Side-chain swaps in an antibody against a clostridial spore coat protein

The target was a spore coat protein from Clostridia, possibly just one domain of it: MANQKQQIAVKNLLSLNDILGAEKLCYEKLEAYIEQAKDKELIALLTDLKQSAQAHYGAVYNYLKSHQQ

The starting design was an antibody Fv, numbered sequentially along each chain: VH: QVQLVESGGGVVQPGRSLRLSCAASGFTFSDYSMHWVRQAPGKGLEWVAVMRYDGLFEDYVDSVKGRFTISRDNSKNTLYLQMNRLRAEDTAVYYCARRKRITAEDEEPSKSYGLDVWGQGTTVTVSS VL: DIQMTQSPSSLSASVGDRVTITCRASQGVVFRLGWYQQKPGKAPKRLIYADDNLESGVPSRFSGSGSGTEFTLTISSVQPEDFVTYYCLQSNSYPYTFGGGTKVEIK

Predicted complex (target, then binder):
């Protein structure tokens, strides 16, 4: 019973690390698209999406840091 | 070797003008947005201006807007800063620095965040 | 504009000490926080880019951490050449802004 709870918690922590990687990649792609875009409405949309990726990354990062030994 | 060399600094009276240059070598200049950063004697670093890699975007810190003009000549691999109506508070070492444009082909885009290579600076002194 | 508050403004340490320097941003700057070292009379040199990435050729005793609005530069075992000044830089939005600097002095 105790080992199963630890394995579930570890799997959740590994999944959050995967989410960090995905948010970072999303941010990197959005920065590249923004630097190439010329349409101001598209730039505004991409900037909103970029800021969301930054916020998601920060939140997950801080959760994981607060649970380190 | 990647190198940035500033020149054009000197001692001038308030209200006068100076033009700074930053000569770039060892890299593809047109792939980089170029920046000026200054440091007053005994003080911290202050970002001054940017000229985008394509020459189509520029921005300035508020204290220099309307007085300073940043420009680039990609055929000469040179960045410029025209400084008009100089004030005593403009006294500083002026550095140029680069930031690589971000493209979808980058292997490590995060290296393009911030100012990776700096020149050694040129000194501007504005005094009576 | 994003204000960067760097602390402490100075600190004293002995060779081998762990040194920690903090920057707080007035807005989130995730991925766009860098750390720079400046020796007297020299141009700044980038140590850390994108919050926590070590620049090529920089000793592994330097590390960056943090996200959002609070970021930390750590020197795990300070060496004689490290008693110089450090700045953070946010490159998230123009104008770019530096922290006020931290002078690390020998005790």
């Amino acid at each position: 019973m105790a080992n199963q709870k630890q394995q579930i918690a570890v799997k959740n922590l590994l999944s959050l690390n995967d989410i960090l990687g995905a948010e970072k990649l999303c941010y990197e792609k959005l920065e590249a698209y923004i630097e190439q875009a010329k349409d101001k409405e598209l730039i505004a949309l991409l900037t909103d999406l970029k800021q969301s990726a930054q916020a998601h990354y920060g939140a997950v990062y801080n959760y994981l840091k607060s649970h380190q030994q | 070797q990647v190198q940035l060399v500033e020149s054009g600094g000197g001692v001038v009276q308030p209200g006068r003008s100076l033009r700074l240059s930053c000569a770039a070598s060892g890299f593809t200049f047109s792939d980089y947005s170029m920046h000026w950063v200054r440091q007053a004697p005994g003080k911290g670093l202050e970002w001054v201006a940017v000229m985008r890699y394509d020459g189509l975007f520029e921005d300035y810190v508020d204290s220099v807007k309307g007085r300073f003009t940043i420009s680039r000549d990609n055929s000469k691999n040179t960045l410029y800063l025209q400084m008009n109506r100089l004030r005593a508070e403009d006294t500083a070492v002026y550095y140029c620095a680069r930031r690589k444009r971000i493209t979808a082909e980058d292997e490590e885009p995060s290296k393009s965040y911030g100012l990776d290579v700096w020149g050694q600076g040129t000194t501007v002194t504005v005094s009576s | 504009d994003i204000q960067m508050t760097q602390s402490p403004s100075s600190l004293s340490a002995s060779v081998g000490d762990r040194v920690t320097i903090t920057c707080r941003a007035s807005q989130g700057v995730v991925f766009r926080l860098g750390w720079y070292q400046q020796k007297p009379g020299k141009a700044p040199k980038r140590l850390i880019y994108a919050d926590d990435n070590l620049e090529s050729g920089v000793p592994s005793r330097f590390s960056g951490s943090g996200s959002g609005t609070e970021f930390t530069l750590t020197i795990s075992s300070v060496q004689p050449e490290d008693f110089v000044t450090y700045y953070c830089l946010q490159s998230n939005s123009y104008p770019y802004t530096f922290g006020g600097g931290t002078k690390v002095e020998i005790k």

The Fv lay across a helical surface. Heavy-chain Tyr53, Arg99 and Ile102 converged on target Glu35, while heavy-chain Pro109 and Tyr113 rested on target Glu28 and Tyr27, respectively. Light-chain Val30 and Phe31 together covered target Lys24, Tyr27, Gln54 and Tyr57, and light-chain Arg32 formed a salt bridge with target Glu31.

All structures and binding effects here were computed, not measured, and may be mistaken. Each candidate was built from, and compared with, the best design up to that point, called the working design.

1. Light-chain Asn92Ser ranked better. The shorter serine in CDR-L3 kept the hydrogen bond to target Gln54 and added one to the backbone of target Lys50, which may explain the gain. Elsewhere, heavy-chain Arg52 and Leu56 reached target Ala37 and Lys38, while light-chain contacts with target Gln54 and Tyr61 thinned. This candidate became the working design.

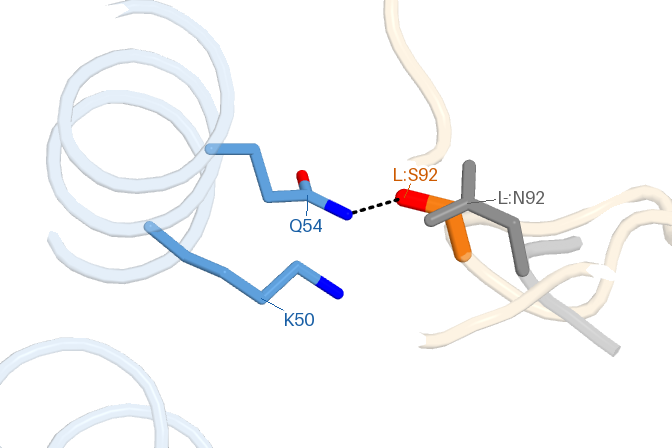
Light-chain Asn92Ser near target Lys50 and Gln54, with the old side chain gray, the new one orange and target residues blue. Dashes in these pictures mark polar contacts in a single prediction; only those that persist from model to model count as bonds in the text.

2. Heavy-chain Tyr53Ser and Phe57Tyr, with light-chain Arg32Lys, were predicted to bind worse. The lysine preserved the salt bridge to target Glu31. In CDR-H2, however, Ser53 lost the hydrogen bond to the target Glu35 backbone and Tyr57 left target Ile43. Those losses were plausible causes, though neither swap was tested alone.

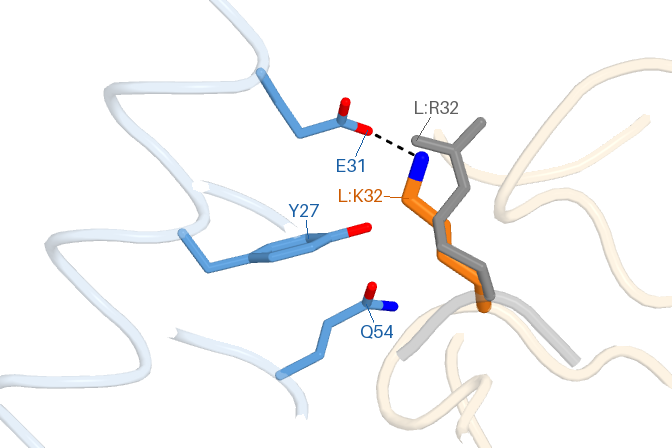
Light-chain Arg32Lys with target Tyr27, Glu31 and Gln54.

3. Heavy-chain Ile102Pro with light-chain Arg32Gln and Ser92Asp ranked far worse. Proline has no backbone NH to donate, and this CDR-H3 position lost its backbone hydrogen bond to target Glu35. Neutral Gln32 gave up the salt bridge to target Glu31, and Asp92 lost the bond to target Lys50. Any of these could have contributed.

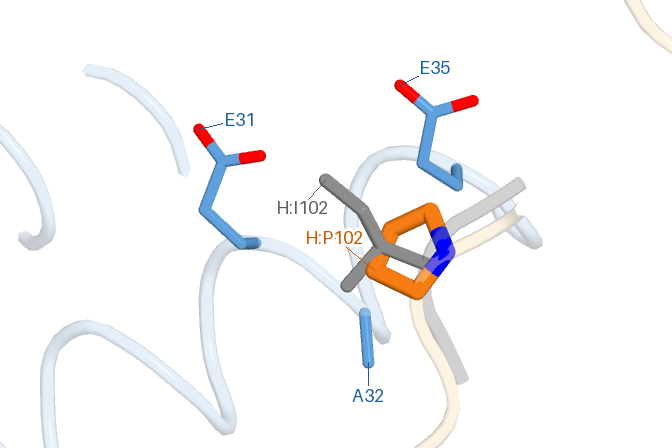
Heavy-chain Ile102Pro beside target Glu31, Ala32 and Glu35.

4. Light-chain Phe31Met was expected to give a weaker binder. The CDR-L1 ring had lain against target Lys24, Tyr27 and Tyr57, whereas methionine touched only Lys24. It apparently surrendered the aromatic packing without supplying anything in return.

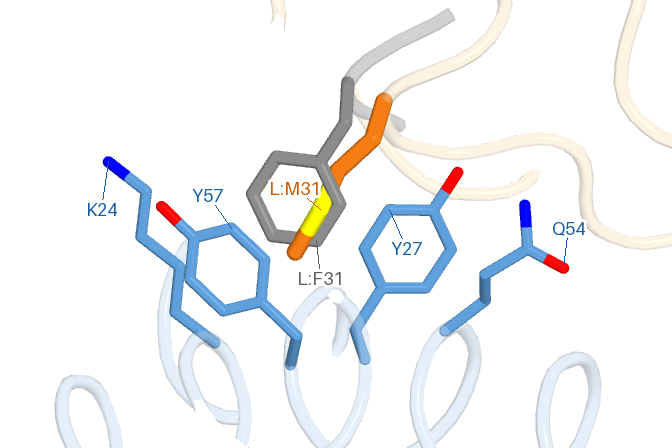
Light-chain Phe31Met among target Lys24, Tyr27, Gln54 and Tyr57.

5. Heavy-chain Arg52Glu and Ile102Tyr, with light-chain Arg32His, were predicted to be very damaging. The complex could not be placed reliably, so the new contacts were unknown. Heavy-chain Arg52 had hydrogen-bonded to the target backbone at Ile34, Glu35 and Ala37, and glutamate cannot donate such bonds to carbonyls. Its share of the loss could not be separated.

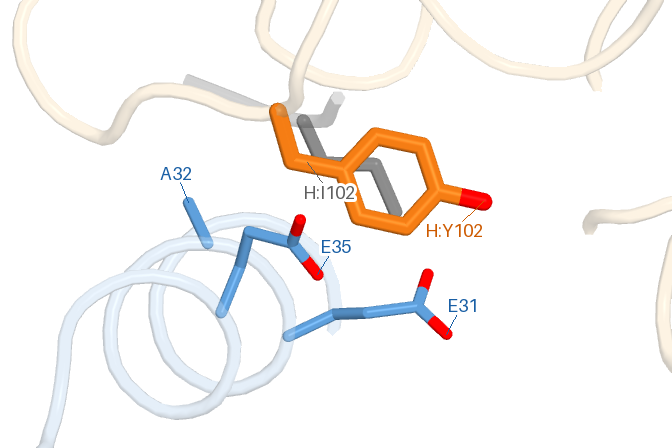
Heavy-chain Ile102Tyr with target Glu31, Ala32 and Glu35.

6. Heavy-chain Leu115Met with light-chain Val29Ile and Arg32Glu was predicted to bind much worse. The first two positions had little or no target contact before or after. Glu32 put a negative charge beside target Glu31 where a salt bridge had been, making repulsion the likeliest explanation.

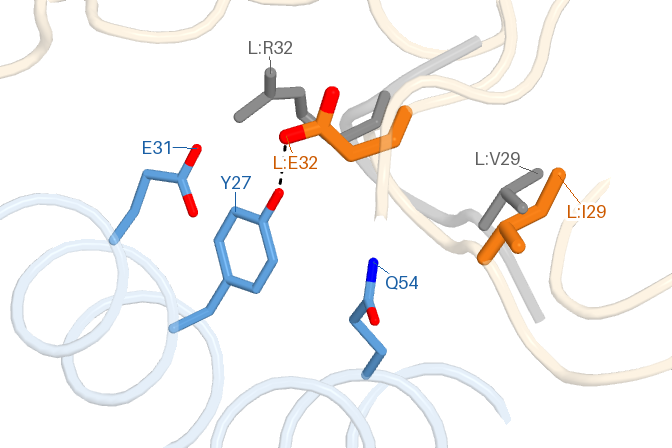
Light-chain Arg32Glu and Val29Ile near target Tyr27, Glu31 and Gln54.

7. Light-chain Arg32Asn was predicted to be tolerated, ranking about the same. Asparagine replaced the salt bridge with hydrogen bonds to target Tyr27 and Glu31, and heavy-chain Arg99 switched from target Glu35 to Glu31. A neutral polar group thus seemed sufficient, perhaps helped by that switch. The working design kept its arginine.

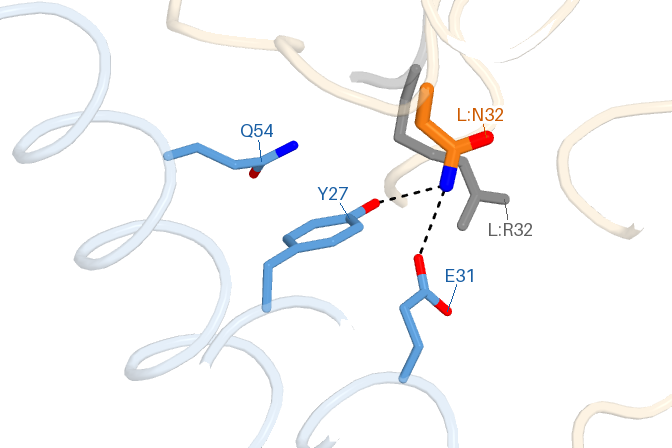
Light-chain Arg32Asn beside target Tyr27, Glu31 and Gln54.

8. Heavy-chain Arg101Thr and Tyr113Phe, with light-chain Ser92Gly, ranked far worse. Phe113 still rested on target Tyr27, and Thr101 made closer contact with target Glu35. Gly92 lost the hydrogen bonds to target Lys50 and Gln54. Removal of the serine hydroxyl was the most visible suspect, but it was not isolated.

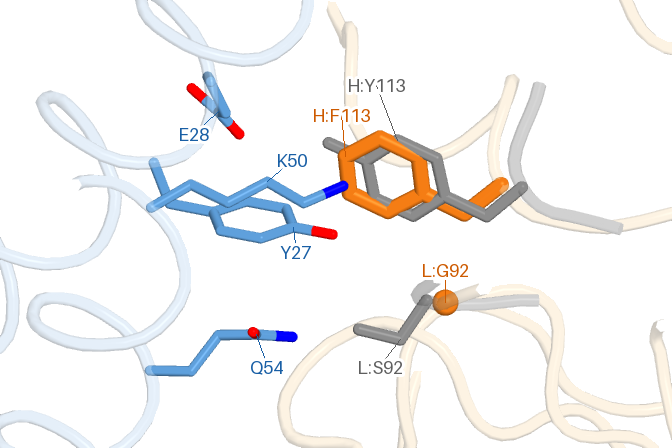
Heavy-chain Tyr113Phe and light-chain Ser92Gly with target Tyr27, Glu28, Lys50 and Gln54.

9. Heavy-chain Ile102Pro with light-chain Val30Phe and Tyr94Leu was expected to be a much weaker binder. No dependable binding arrangement emerged. Proline again removed a backbone donor facing target Glu35, and phenylalanine may have crowded the space valine occupied against target Gln54 and Tyr57. Light-chain Tyr94 had made no lasting contact.

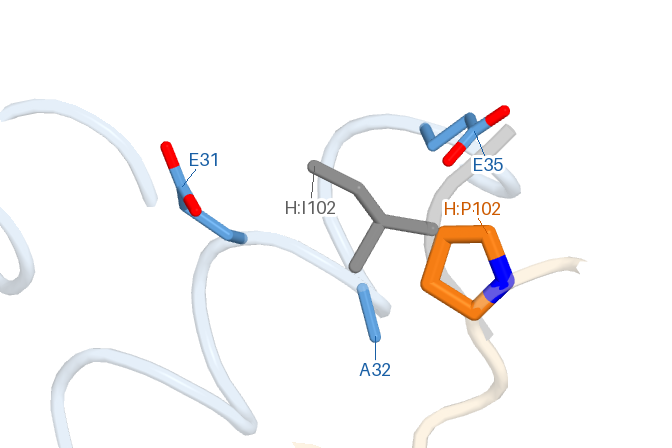
Heavy-chain Ile102Pro with target Glu31, Ala32 and Glu35.

10. Heavy-chain Arg52Asn was predicted to bind worse. Arginine had reached the target backbone at Ile34, Glu35 and Ala37, where a helix runs into a loop. Asparagine only grazed target Glu35, and heavy-chain Leu56 came away from target Lys38. Although it can donate hydrogen bonds, asparagine was probably too short.

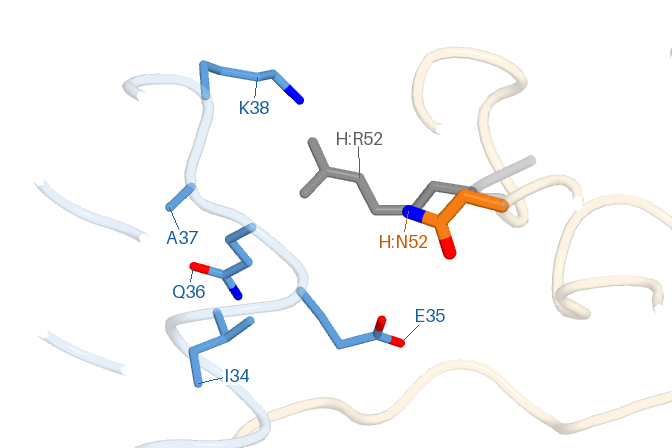
Heavy-chain Arg52Asn beside target Ile34, Glu35, Gln36, Ala37 and Lys38.

11. Heavy-chain Leu56His and Ile102Met, with light-chain Phe31Ser, were predicted to be advantageous. His56 stayed on target Lys38, and Met102 kept the packing on target Glu31 and Glu35 and the backbone bond to Glu35. Ser31 traded aromatic packing for a hydrogen bond to target Lys24.

The Fv also shifted. Light-chain Val30 moved onto target Lys24 and Tyr27, light-chain Gly28 took over its backbone bond to target Gln54, and heavy-chain Pro109 and Tyr113 lost their packing. Valine may have filled in for the missing ring, as it had not with Phe31Met. No swap could be credited alone, and all three entered the working design.

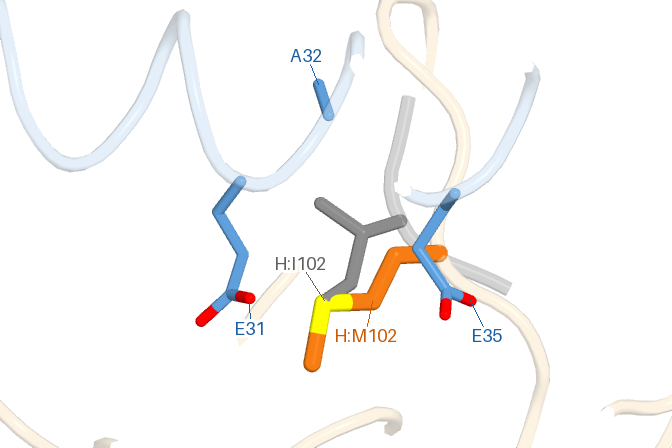
Heavy-chain Ile102Met against target Glu31, Ala32 and Glu35.

12. Heavy-chain Tyr53Asn, Arg101Ser and Met102His ranked about the same. Asn53 and His102 lost the hydrogen bonds and most of the packing around target Glu35, while Ser101 remained peripheral. The contacts did not explain why this cost so little. The swaps were not carried forward.

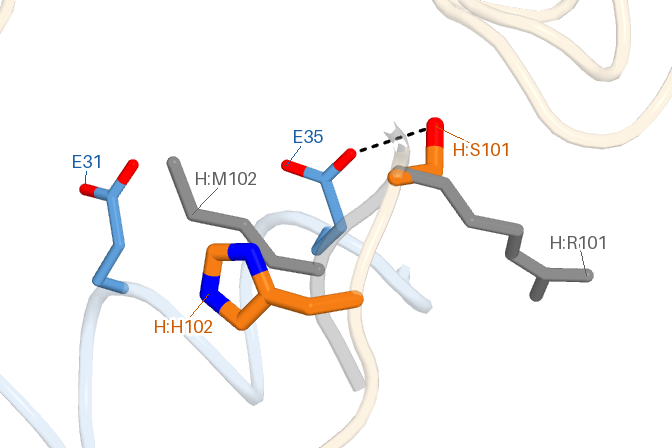
Heavy-chain Met102His and Arg101Ser near target Glu31 and Glu35.

13. Light-chain Arg32Ile was predicted to be severely damaging. In the shifted arrangement, arginine had formed salt bridges with both target Glu28 and Glu31. Isoleucine still lay against target Tyr27 but offered the carboxylates nothing. Together with the earlier asparagine result, this suggested that the position needed a hydrogen-bond donor, if not necessarily a charge.

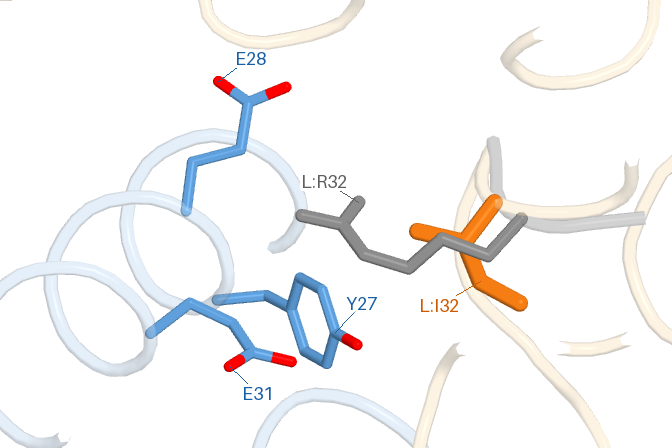
Light-chain Arg32Ile with target Tyr27, Glu28 and Glu31.

14. Light-chain Ser92Asp ranked far worse. Aspartate retained serine's hydrogen bonds to target Tyr27, Lys50 and Gln54 and added packing on Tyr27, so lost contacts did not account for the result. One possibility was the cost of stripping water from a carboxylate that gained no salt bridge.

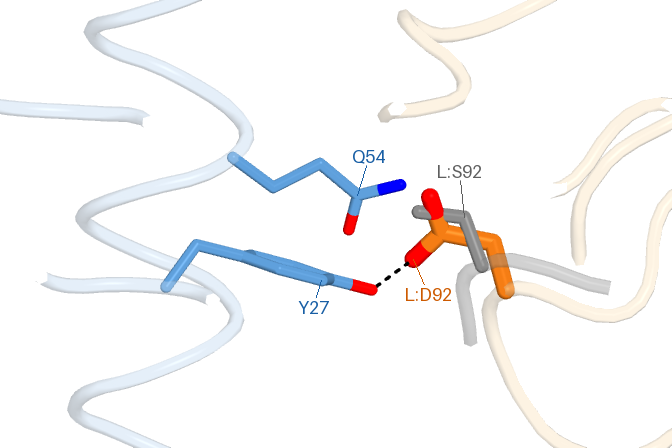
Light-chain Ser92Asp beside target Tyr27 and Gln54.

15. Heavy-chain Arg99Lys was predicted to be tolerated, with no clear change. The CDR-H3 salt bridge to target Glu35 faded to a marginal contact. Either that bridge contributed little or a nearby positive charge was enough. The working design stayed as it was.

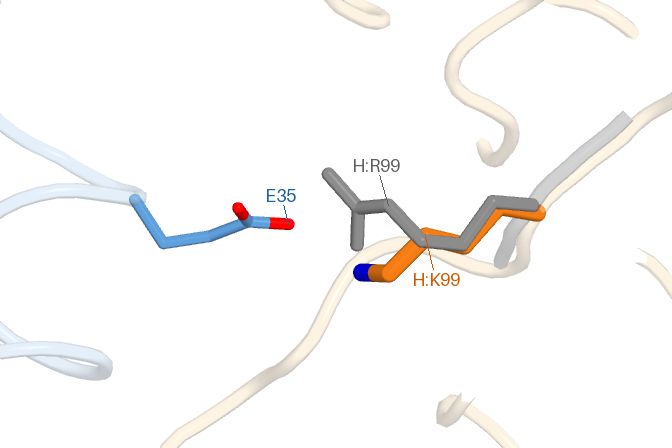
Heavy-chain Arg99Lys near target Glu35.

16. Heavy-chain Arg52Leu with light-chain Val29Ser and Val30Ala was predicted to bind far worse. No reliable complex was obtained. Leucine could not reproduce arginine's bonds to the target backbone, and alanine offered less surface where Val30 had covered target Lys24, Tyr27 and Tyr57. Both chains may therefore have lost their hold.

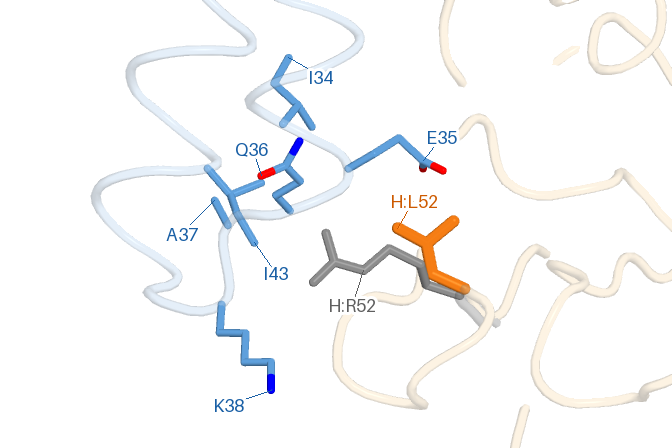
Heavy-chain Arg52Leu, overlaid on the earlier design's pose, with target Ile34, Glu35, Gln36, Ala37, Lys38 and Ile43.

The best design overall was candidate 11, which combined heavy-chain Leu56His and Ile102Met with light-chain Phe31Ser and Asn92Ser. It ranked better than the start, and its modelled interface was moderately confident: VH: QVQLVESGGGVVQPGRSLRLSCAASGFTFSDYSMHWVRQAPGKGLEWVAVMRYDGHFEDYVDSVKGRFTISRDNSKNTLYLQMNRLRAEDTAVYYCARRKRMTAEDEEPSKSYGLDVWGQGTTVTVSS VL: DIQMTQSPSSLSASVGDRVTITCRASQGVVSRLGWYQQKPGKAPKRLIYADDNLESGVPSRFSGSGSGTEFTLTISSVQPEDFVTYYCLQSSSYPYTFGGGTKVEIK

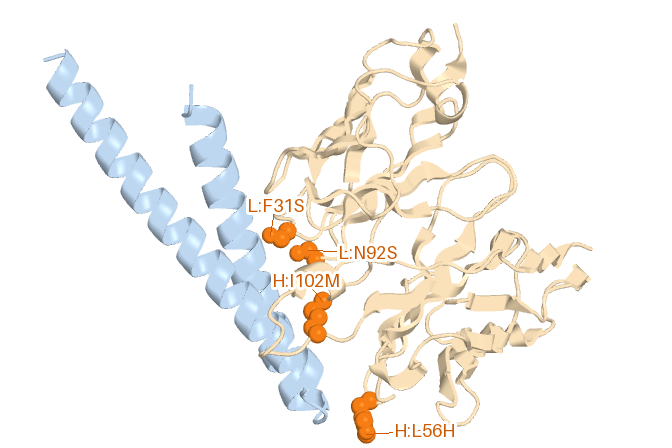
The final complex, with the target pale blue, the binder pale orange and side chains that differ from the start as orange spheres.

The predictions favored three features most clearly. Heavy-chain position 52 did best with arginine, a long donor reaching the target backbone from Ile34 to Ala37. Light-chain position 32 needed a polar partner for target Glu31, either arginine or, in the earlier arrangement, asparagine. Light-chain position 92 did best with small, neutral serine, bonded to target Tyr27, Lys50 and Gln54.

With less certainty, they favored hydrophobic cover for target Tyr27 and Tyr57, supplied first by light-chain Phe31 and Val30 and later by Val30, with Ser31 bonding to target Lys24. The heavy-chain side chains around target Glu35, at positions 53, 99, 101 and 102, appeared more forgiving.

The swaps to avoid, on these predictions, were shortening heavy-chain Arg52 or placing isoleucine at light-chain 32, aspartate at light-chain 92 or methionine at light-chain 31. Glutamate at light-chain 32 and proline at heavy-chain 102 also looked unfavorable, although they were seen only alongside other swaps.